Designing a helical minibinder against a Lactuca protein

A tryptophan, with its broad aromatic ring, was the most distinctive residue of the binding site on this target, a deoxynucleoside kinase domain-containing protein from Lactuca. The sequence used may represent a single domain, and the binder was a two-helix miniprotein of 66 residues. Every structure and every effect on binding described here was computed, not measured.

Target sequence: MDENQVFPKVDVHYNGTFVPNPLVYFALEVLQLNEDANEFVFFDFIKYVEKLIDFRCKHVYFYIPEARLSERLQTLQNKCDYSEFLEVANAYRHVDVYIDHDNEPIFEWIQKEQPNNE

Starting binder sequence: SIEEEIEEAIWYLRLYIRSLEKAIKRLEEVKGDPEKAEKMLIIIEEIIEIIIDAIEELIELIKKLN

The two are predicted to dock like this:
Amino acid sequence: MDENQVFPKVDVHYNGTFVPNPLVYFALEVLQLNEDANEFVFFDFIKYVEKLIDFRCKHVYFYIPEARLSERLQTLQNKCDYSEFLEVANAYRHVDVYIDHDNEPIFEWIQKEQPNNE
Amino acid sequence: SIEEEIEEAIWYLRLYIRSLEKAIKRLEEVKGDPEKAEKMLIIIEEIIEIIIDAIEELIELIKKLN
Repeated sequence: MDENQVFPKVDVHYNGTFVPNPLVYFALEVLQLNEDANEFVFFDFIKYVEKLIDFRCKHVYFYIPEARLSERLQTLQNKCDYSEFLEVANAYRHVDVYIDHDNEPIFEWIQKEQPNNE
Repeated sequence: SIEEEIEEAIWYLRLYIRSLEKAIKRLEEVKGDPEKAEKMLIIIEEIIEIIIDAIEELIELIKKLN
């Protein structure tokens, strides 16, 4: 019996900046987590990431790696977001996390890029 | 309106310029690490291409005013 079951791959992109229209993150650093995200609650996950990258993680986002035109950058800011993040991670086996160091109005940029959103 | 499109394009151009300034600041922080410095220069080049494309869009919009 093979005991080397792979948990979801989480890549944390940090020390970078978001650029809008279209929204892109230019990361200087990418770190693959060595722990199973399913083993954390949101607050402990954030503390774990902060310790590894040595940056405060106040504005965090995630993105599904198999992008469709309709897929969007999503917030990772609370326990409800974390539940959705885990669903995505387990379904796709890979998810990208982005740390916003500049406190830019990313949500406002996303909204502006969707002029026909009712 | 063309004028509203020009205003929006200028607004994005200002944001891209801020992004370039931040990337240059980060290049200074990592200049002692050749691998990170090279990666940062590639990022700066990508942002410059975005700025050039934004300027080309502005030129075309301004032609529509005339």

The target's tryptophan, W109, shared a helix with K112. Nearby lay a strand carrying T17 and V19, followed by P20 and N21, and a loop with the acidic D102 and E104. The binder's first helix ran across these features, while its second helix met the target's F26, L28 and E29. All substitutions below were in the binder. Each mutant was made from, and compared with, the parent sequence, meaning the best design up to that point.

The L15D and K22R mutant was predicted to bind more weakly. In the parent sequence, both positions lay on the first helix, L15 against the target's W109 and K22 in salt bridges with its D102 and E104. The mutant could not be placed reliably, so its contacts were unknown. A charged aspartate is a poor replacement for leucine against an aromatic ring, but the loss could not be assigned to either substitution alone.

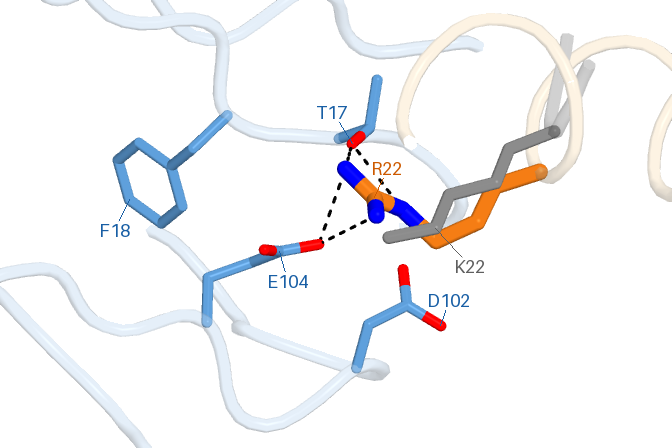
The K22R site with target residues T17, F18, D102 and E104; in the close-ups, the old side chain is gray, the new one orange and the target's residues blue. The close-ups each come from a single predicted structure, whose polar contacts are dashed; only those that persist from model to model count as bonds in the text.

With R18I and I50V, predicted binding was weaker. R18 on the first helix had formed a salt bridge with the target's E104, and I50 on the second had rested against its F26. Again there was no trustworthy model of the complex. Isoleucine cannot pair with a carboxylate, and valine has less reach than isoleucine, so either change might have contributed.

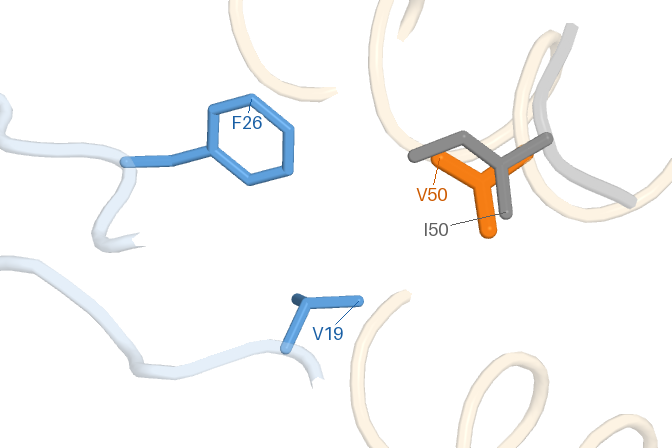
The I50V site with target residues V19 and F26.

S19L made predicted binding stronger. The small serine, midway along the first helix, had only grazed the target's T17, F18 and V19. Leucine reached the target's V19, E104 and W109, which suggested that it filled a largely nonpolar gap between strand and helix. Nearby, the binder's K22 traded its salt bridge with D102 for a hydrogen bond to that residue's backbone, while the second helix lost some contact with the target's L28 and F26. S19L was carried forward.

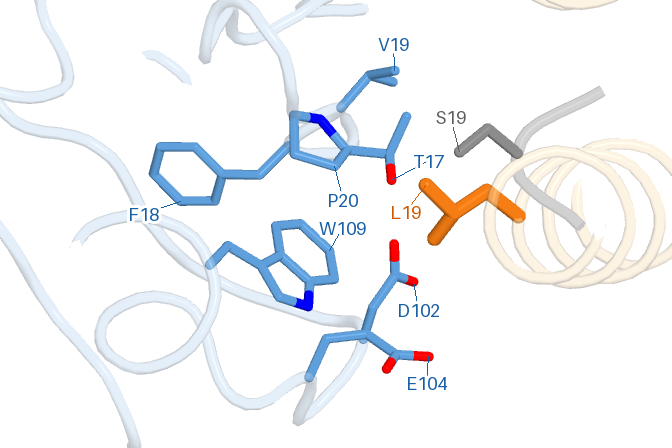
The S19L site with target residues including T17, V19, E104 and W109.

The mutant combining V30Q and M40Q was predicted to bind more tightly. V30, late in the first helix, had made no consistent contact, whereas the longer, polar Q30 formed a hydrogen bond with the target's N15. On the second helix, M40 had brushed the target's L28, and Q40 lay just within reach of N15. The binder's I42 also gained contact with L28, and its E8 drew away from K112. The amide pairing at position 30 was a plausible source of the gain, although neither substitution was tested alone. Both entered the parent sequence.

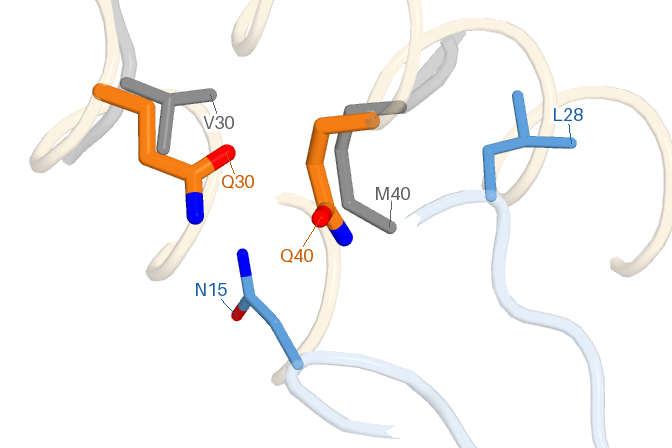
The V30Q and M40Q sites with target residues N15 and L28.

For L19V, predicted binding was weaker. In this parent sequence, the binder's L19 touched the target's T17, V19, E104 and W109, and valine kept only T17. Being hydrophobic was apparently not enough, since the side chain also needed the length to span the gap. Leucine was retained.

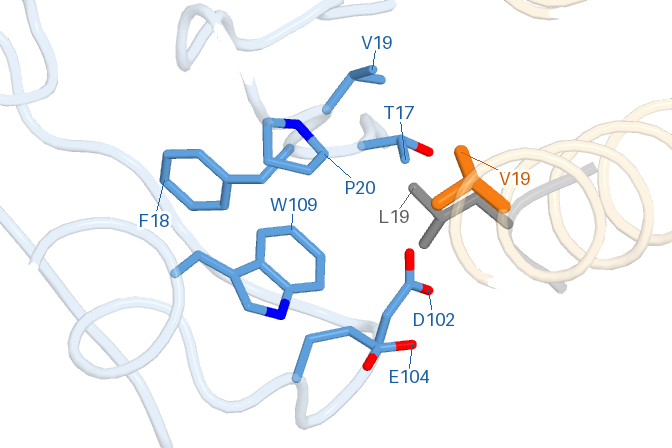
The L19V site with target residues including T17, V19, E104 and W109.

Y16R together with I50Y gave much weaker predicted binding. The binder's Y16, on the first helix, had lain against the target's V19 and P20 and formed a hydrogen bond to the P20 backbone. Arginine bonded to the backbone of P20 and N21 but lost the packing. At position 50, tyrosine kept the isoleucine's contacts with the target's V19 and F26 and added P22. Loss of the ring at 16, crowding at 50 or both could have been responsible.

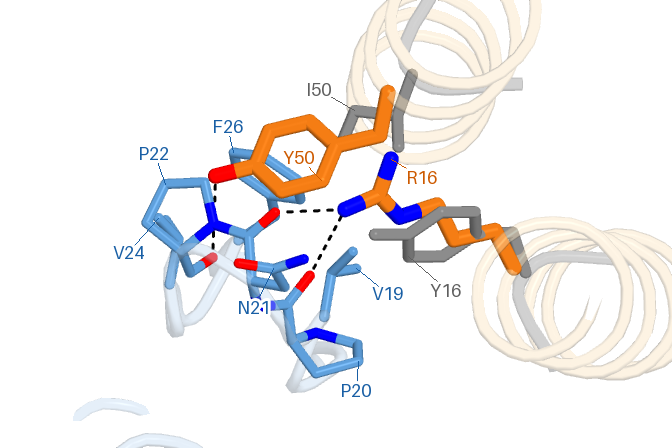
The Y16R and I50Y sites with target residues including V19, P20, N21, P22 and F26.

The Y16D mutant was predicted to bind more weakly. The short aspartate only skimmed the target's P20, giving up both the tyrosine's packing and its backbone hydrogen bond. The binder's R26 also lost a hydrogen bond to the target's G16 backbone. Tyrosine probably suited this position because its ring could cover valine and proline while its hydroxyl reached the main chain.

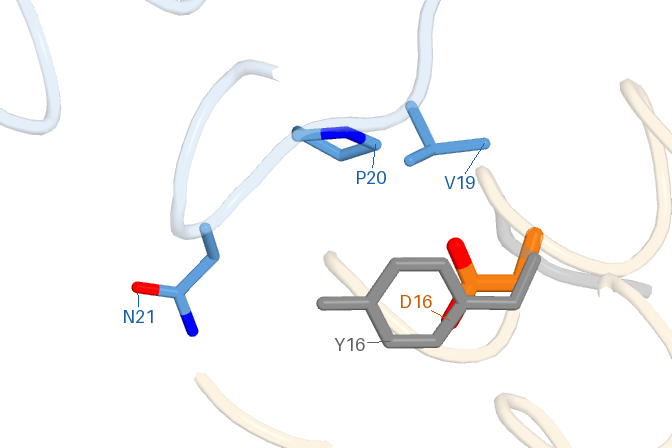
The Y16D site with target residues V19, P20 and N21.

E8Q left predicted binding essentially unchanged. Near the start of the first helix, the glutamate had only marginal contact with the target's K112, and the same held for glutamine. The negative charge therefore seemed to contribute little, despite the neighboring lysine. The parent sequence kept E8.

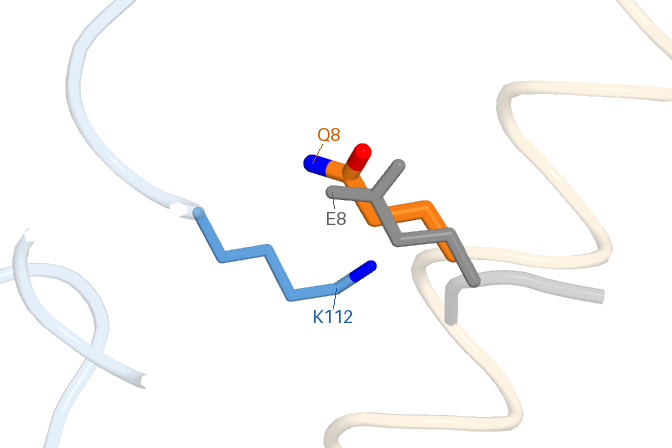
The E8Q site with target residue K112.

With A23L, the binder was predicted to bind more tightly. Alanine, one helical turn beyond position 19, had no lasting contact with the target, but leucine reached its T17. Threonine carries a methyl group that a leucine can cover, so the gain plausibly came from extending the nonpolar contact along the strand. The binder's R26 also exchanged a hydrogen bond to T17 for one to the N15 backbone, and E8 and I47 regained contact with the target's K112 and F26, respectively. A23L became part of the parent sequence.

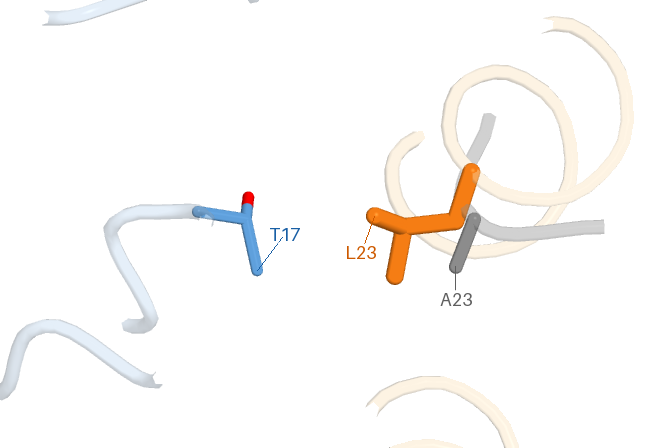
The A23L site with target residue T17.

Y12W made predicted binding much weaker. The binder's Y12, on the first helix, had sat against the target's P20, N21 and K112. Tryptophan kept these contacts and added E113, while the binder's E8 and R26 lost touch with the target's K112 and H101, respectively. These changes did not readily explain so large a loss. The bulkier ring may have fitted less well, and tyrosine was retained.

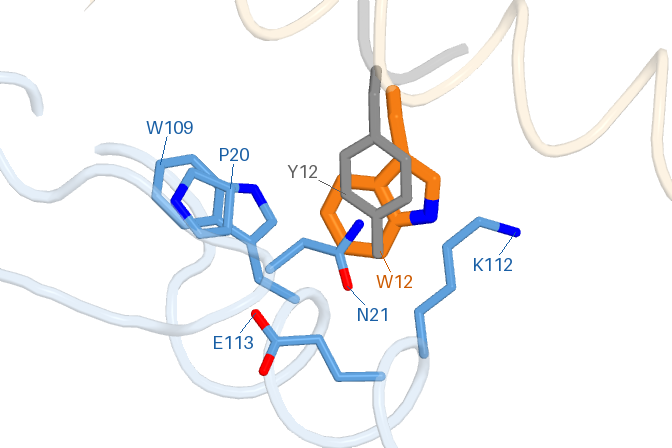
The Y12W site with target residues P20, N21, W109, K112 and E113.

When Y12W was paired with K22R, predicted binding was much weaker. W12 touched the target's P20 and N21 but no longer K112. K22 had formed a salt bridge with the target's E104 and a hydrogen bond to its D102 backbone. R22 reversed those roles and also reached W109. The binder appeared to have shifted, with its W11 moving from the target's K112 to I110, E113 and Q114. Because Y12W alone had caused a large predicted loss, the arginine's own effect remained unclear.

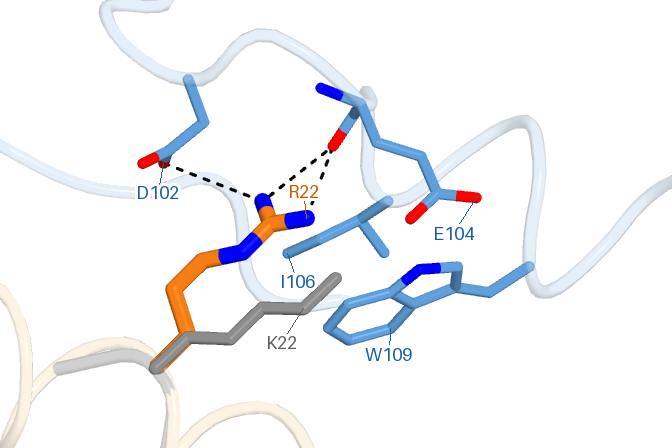
The K22R site, with the old binder overlaid on the new pose, and target residues D102, E104, I106 and W109.

The reversion L19S was predicted to bind much more weakly. Serine gave up the leucine's contacts with the target's E104 and W109 and made only glancing contact with its T17, F18 and V19. Several neighboring polar interactions rearranged without making up the difference. Together with S19L and L19V, this supported the inference that position 19 needed a nonpolar side chain with leucine's reach.

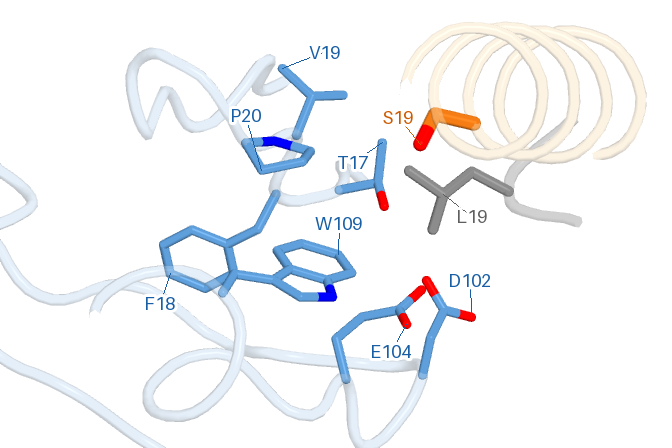
The L19S site with target residues including T17, V19, E104 and W109.

For E49Q, predicted binding stayed about the same. Neither glutamate nor glutamine at this second-helix position made sustained contact with the target, so removing the charge had little to disturb. The binder's E8 slipped away from the target's K112 with no evident cost. The substitution was not carried forward.

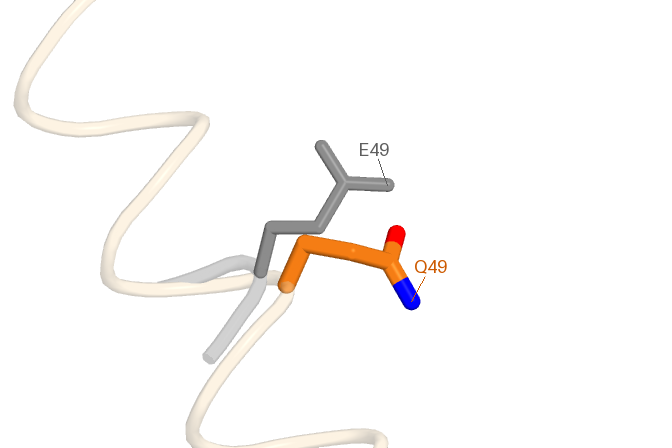
The E49Q site, with no target residue near enough to be drawn.

R18Y led to weaker predicted binding. Tyrosine lay against the target's E104 and formed a hydrogen bond with it, but the arginine's salt bridge was gone. The binder's K22 and R26 also lost hydrogen bonds to the target's backbone at D102 and N15, respectively. A neutral donor appeared to serve less well than a positive charge beside this acidic loop, and R18 stayed.

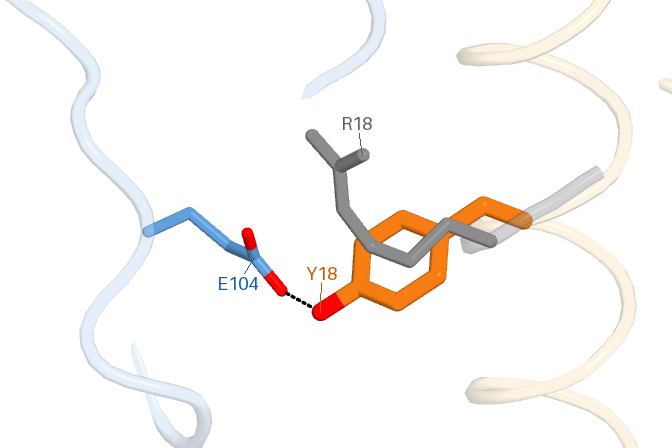
The R18Y site with target residue E104.

The mutant carrying E4R and Y12W was predicted to bind much more weakly. Position 4, near the binder's N terminus, stayed clear of the target as either glutamate or arginine. W12 kept the tyrosine's contacts with the target's P20 and N21 but lost K112. The result resembled Y12W alone, so the tryptophan was the likely cause.

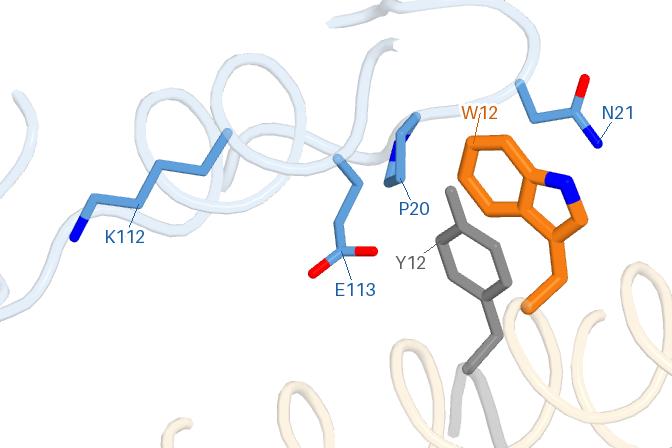
The Y12W site with target residues P20, N21, K112 and E113.

Combining Y12W with I17V gave much weaker predicted binding. Position 17, on the first helix, had no regular contact with the target before or after the change. W12 added the target's W109 and E113 to the P20, N21 and K112 that tyrosine had touched. Touching more of the target evidently did not guarantee a better fit.

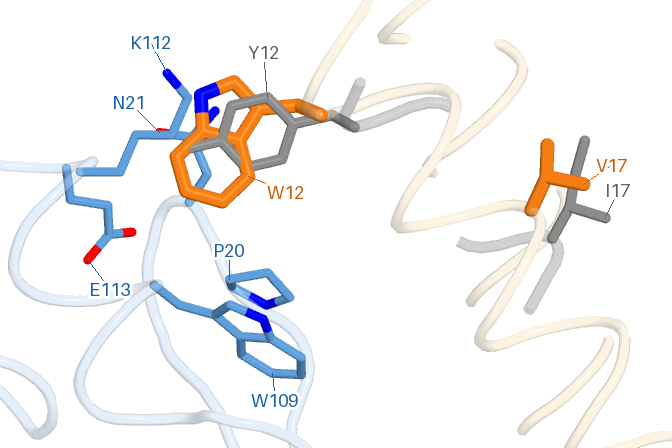
The Y12W and I17V sites with target residues P20, N21, W109, K112 and E113.

With Y12W and L27V, predicted binding was much weaker. Neither leucine nor valine at position 27 of the first helix engaged the target, and W12 made the same contacts as in the single mutant. The binder's L19 gained the target's T17, while R26 lost its hydrogen bond to the N15 backbone. The large loss accompanied Y12W in every combination, which pointed to the tryptophan, although the contacts left the mechanism unresolved.

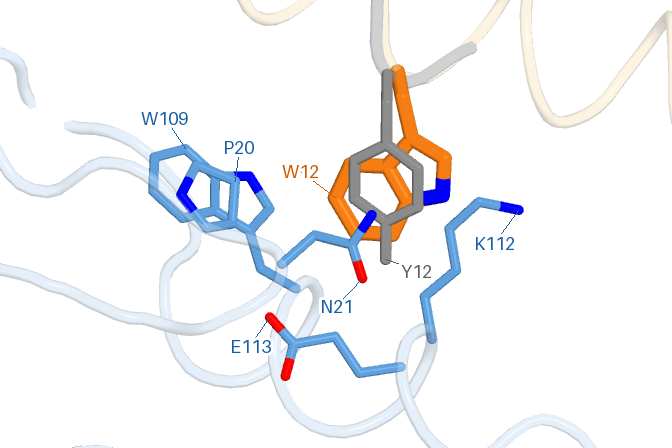
The Y12W site with target residues P20, N21, W109, K112 and E113.

The best design overall was the parent sequence established by A23L, which carried S19L, A23L, V30Q and M40Q. Its interface was modelled with confidence, and it was predicted to bind much more tightly than the starting binder.

Final binder sequence: SIEEEIEEAIWYLRLYIRLLEKLIKRLEEQKGDPEKAEKQLIIIEEIIEIIIDAIEELIELIKKLN

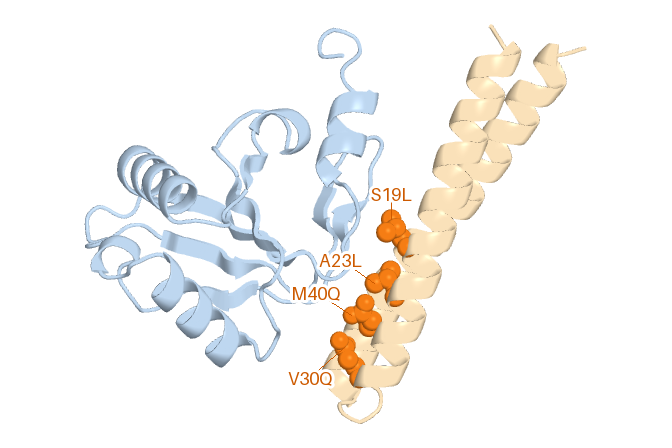
The whole final complex, with the target pale blue, the binder pale orange and the side chains that differ from the start shown as orange spheres.

The predictions favored a binder whose first helix carried most of the interface. They favored leucine at 19 to span the gap between the target's V19 and W109, leucine at 23 to cover its T17, and tyrosines at 12 and 16 around its P20. Beside the target's acidic D102 and E104, they favored arginine at 18, accompanied in the final model by K22 and R26. Glutamines at 30 and 40 were favored as a pair, with Q30 bonded to the target's N15. The model also placed the binder's L15 against W109 and its I43, I47 and I50 against F26, which suggested keeping these positions nonpolar, although none was tested alone. Removing the charge at 8 or 49 made little predicted difference. The changes to avoid, on these predictions, were tryptophan at 12, a smaller side chain at 19, aspartate at 16 and loss of the positive charge at 18.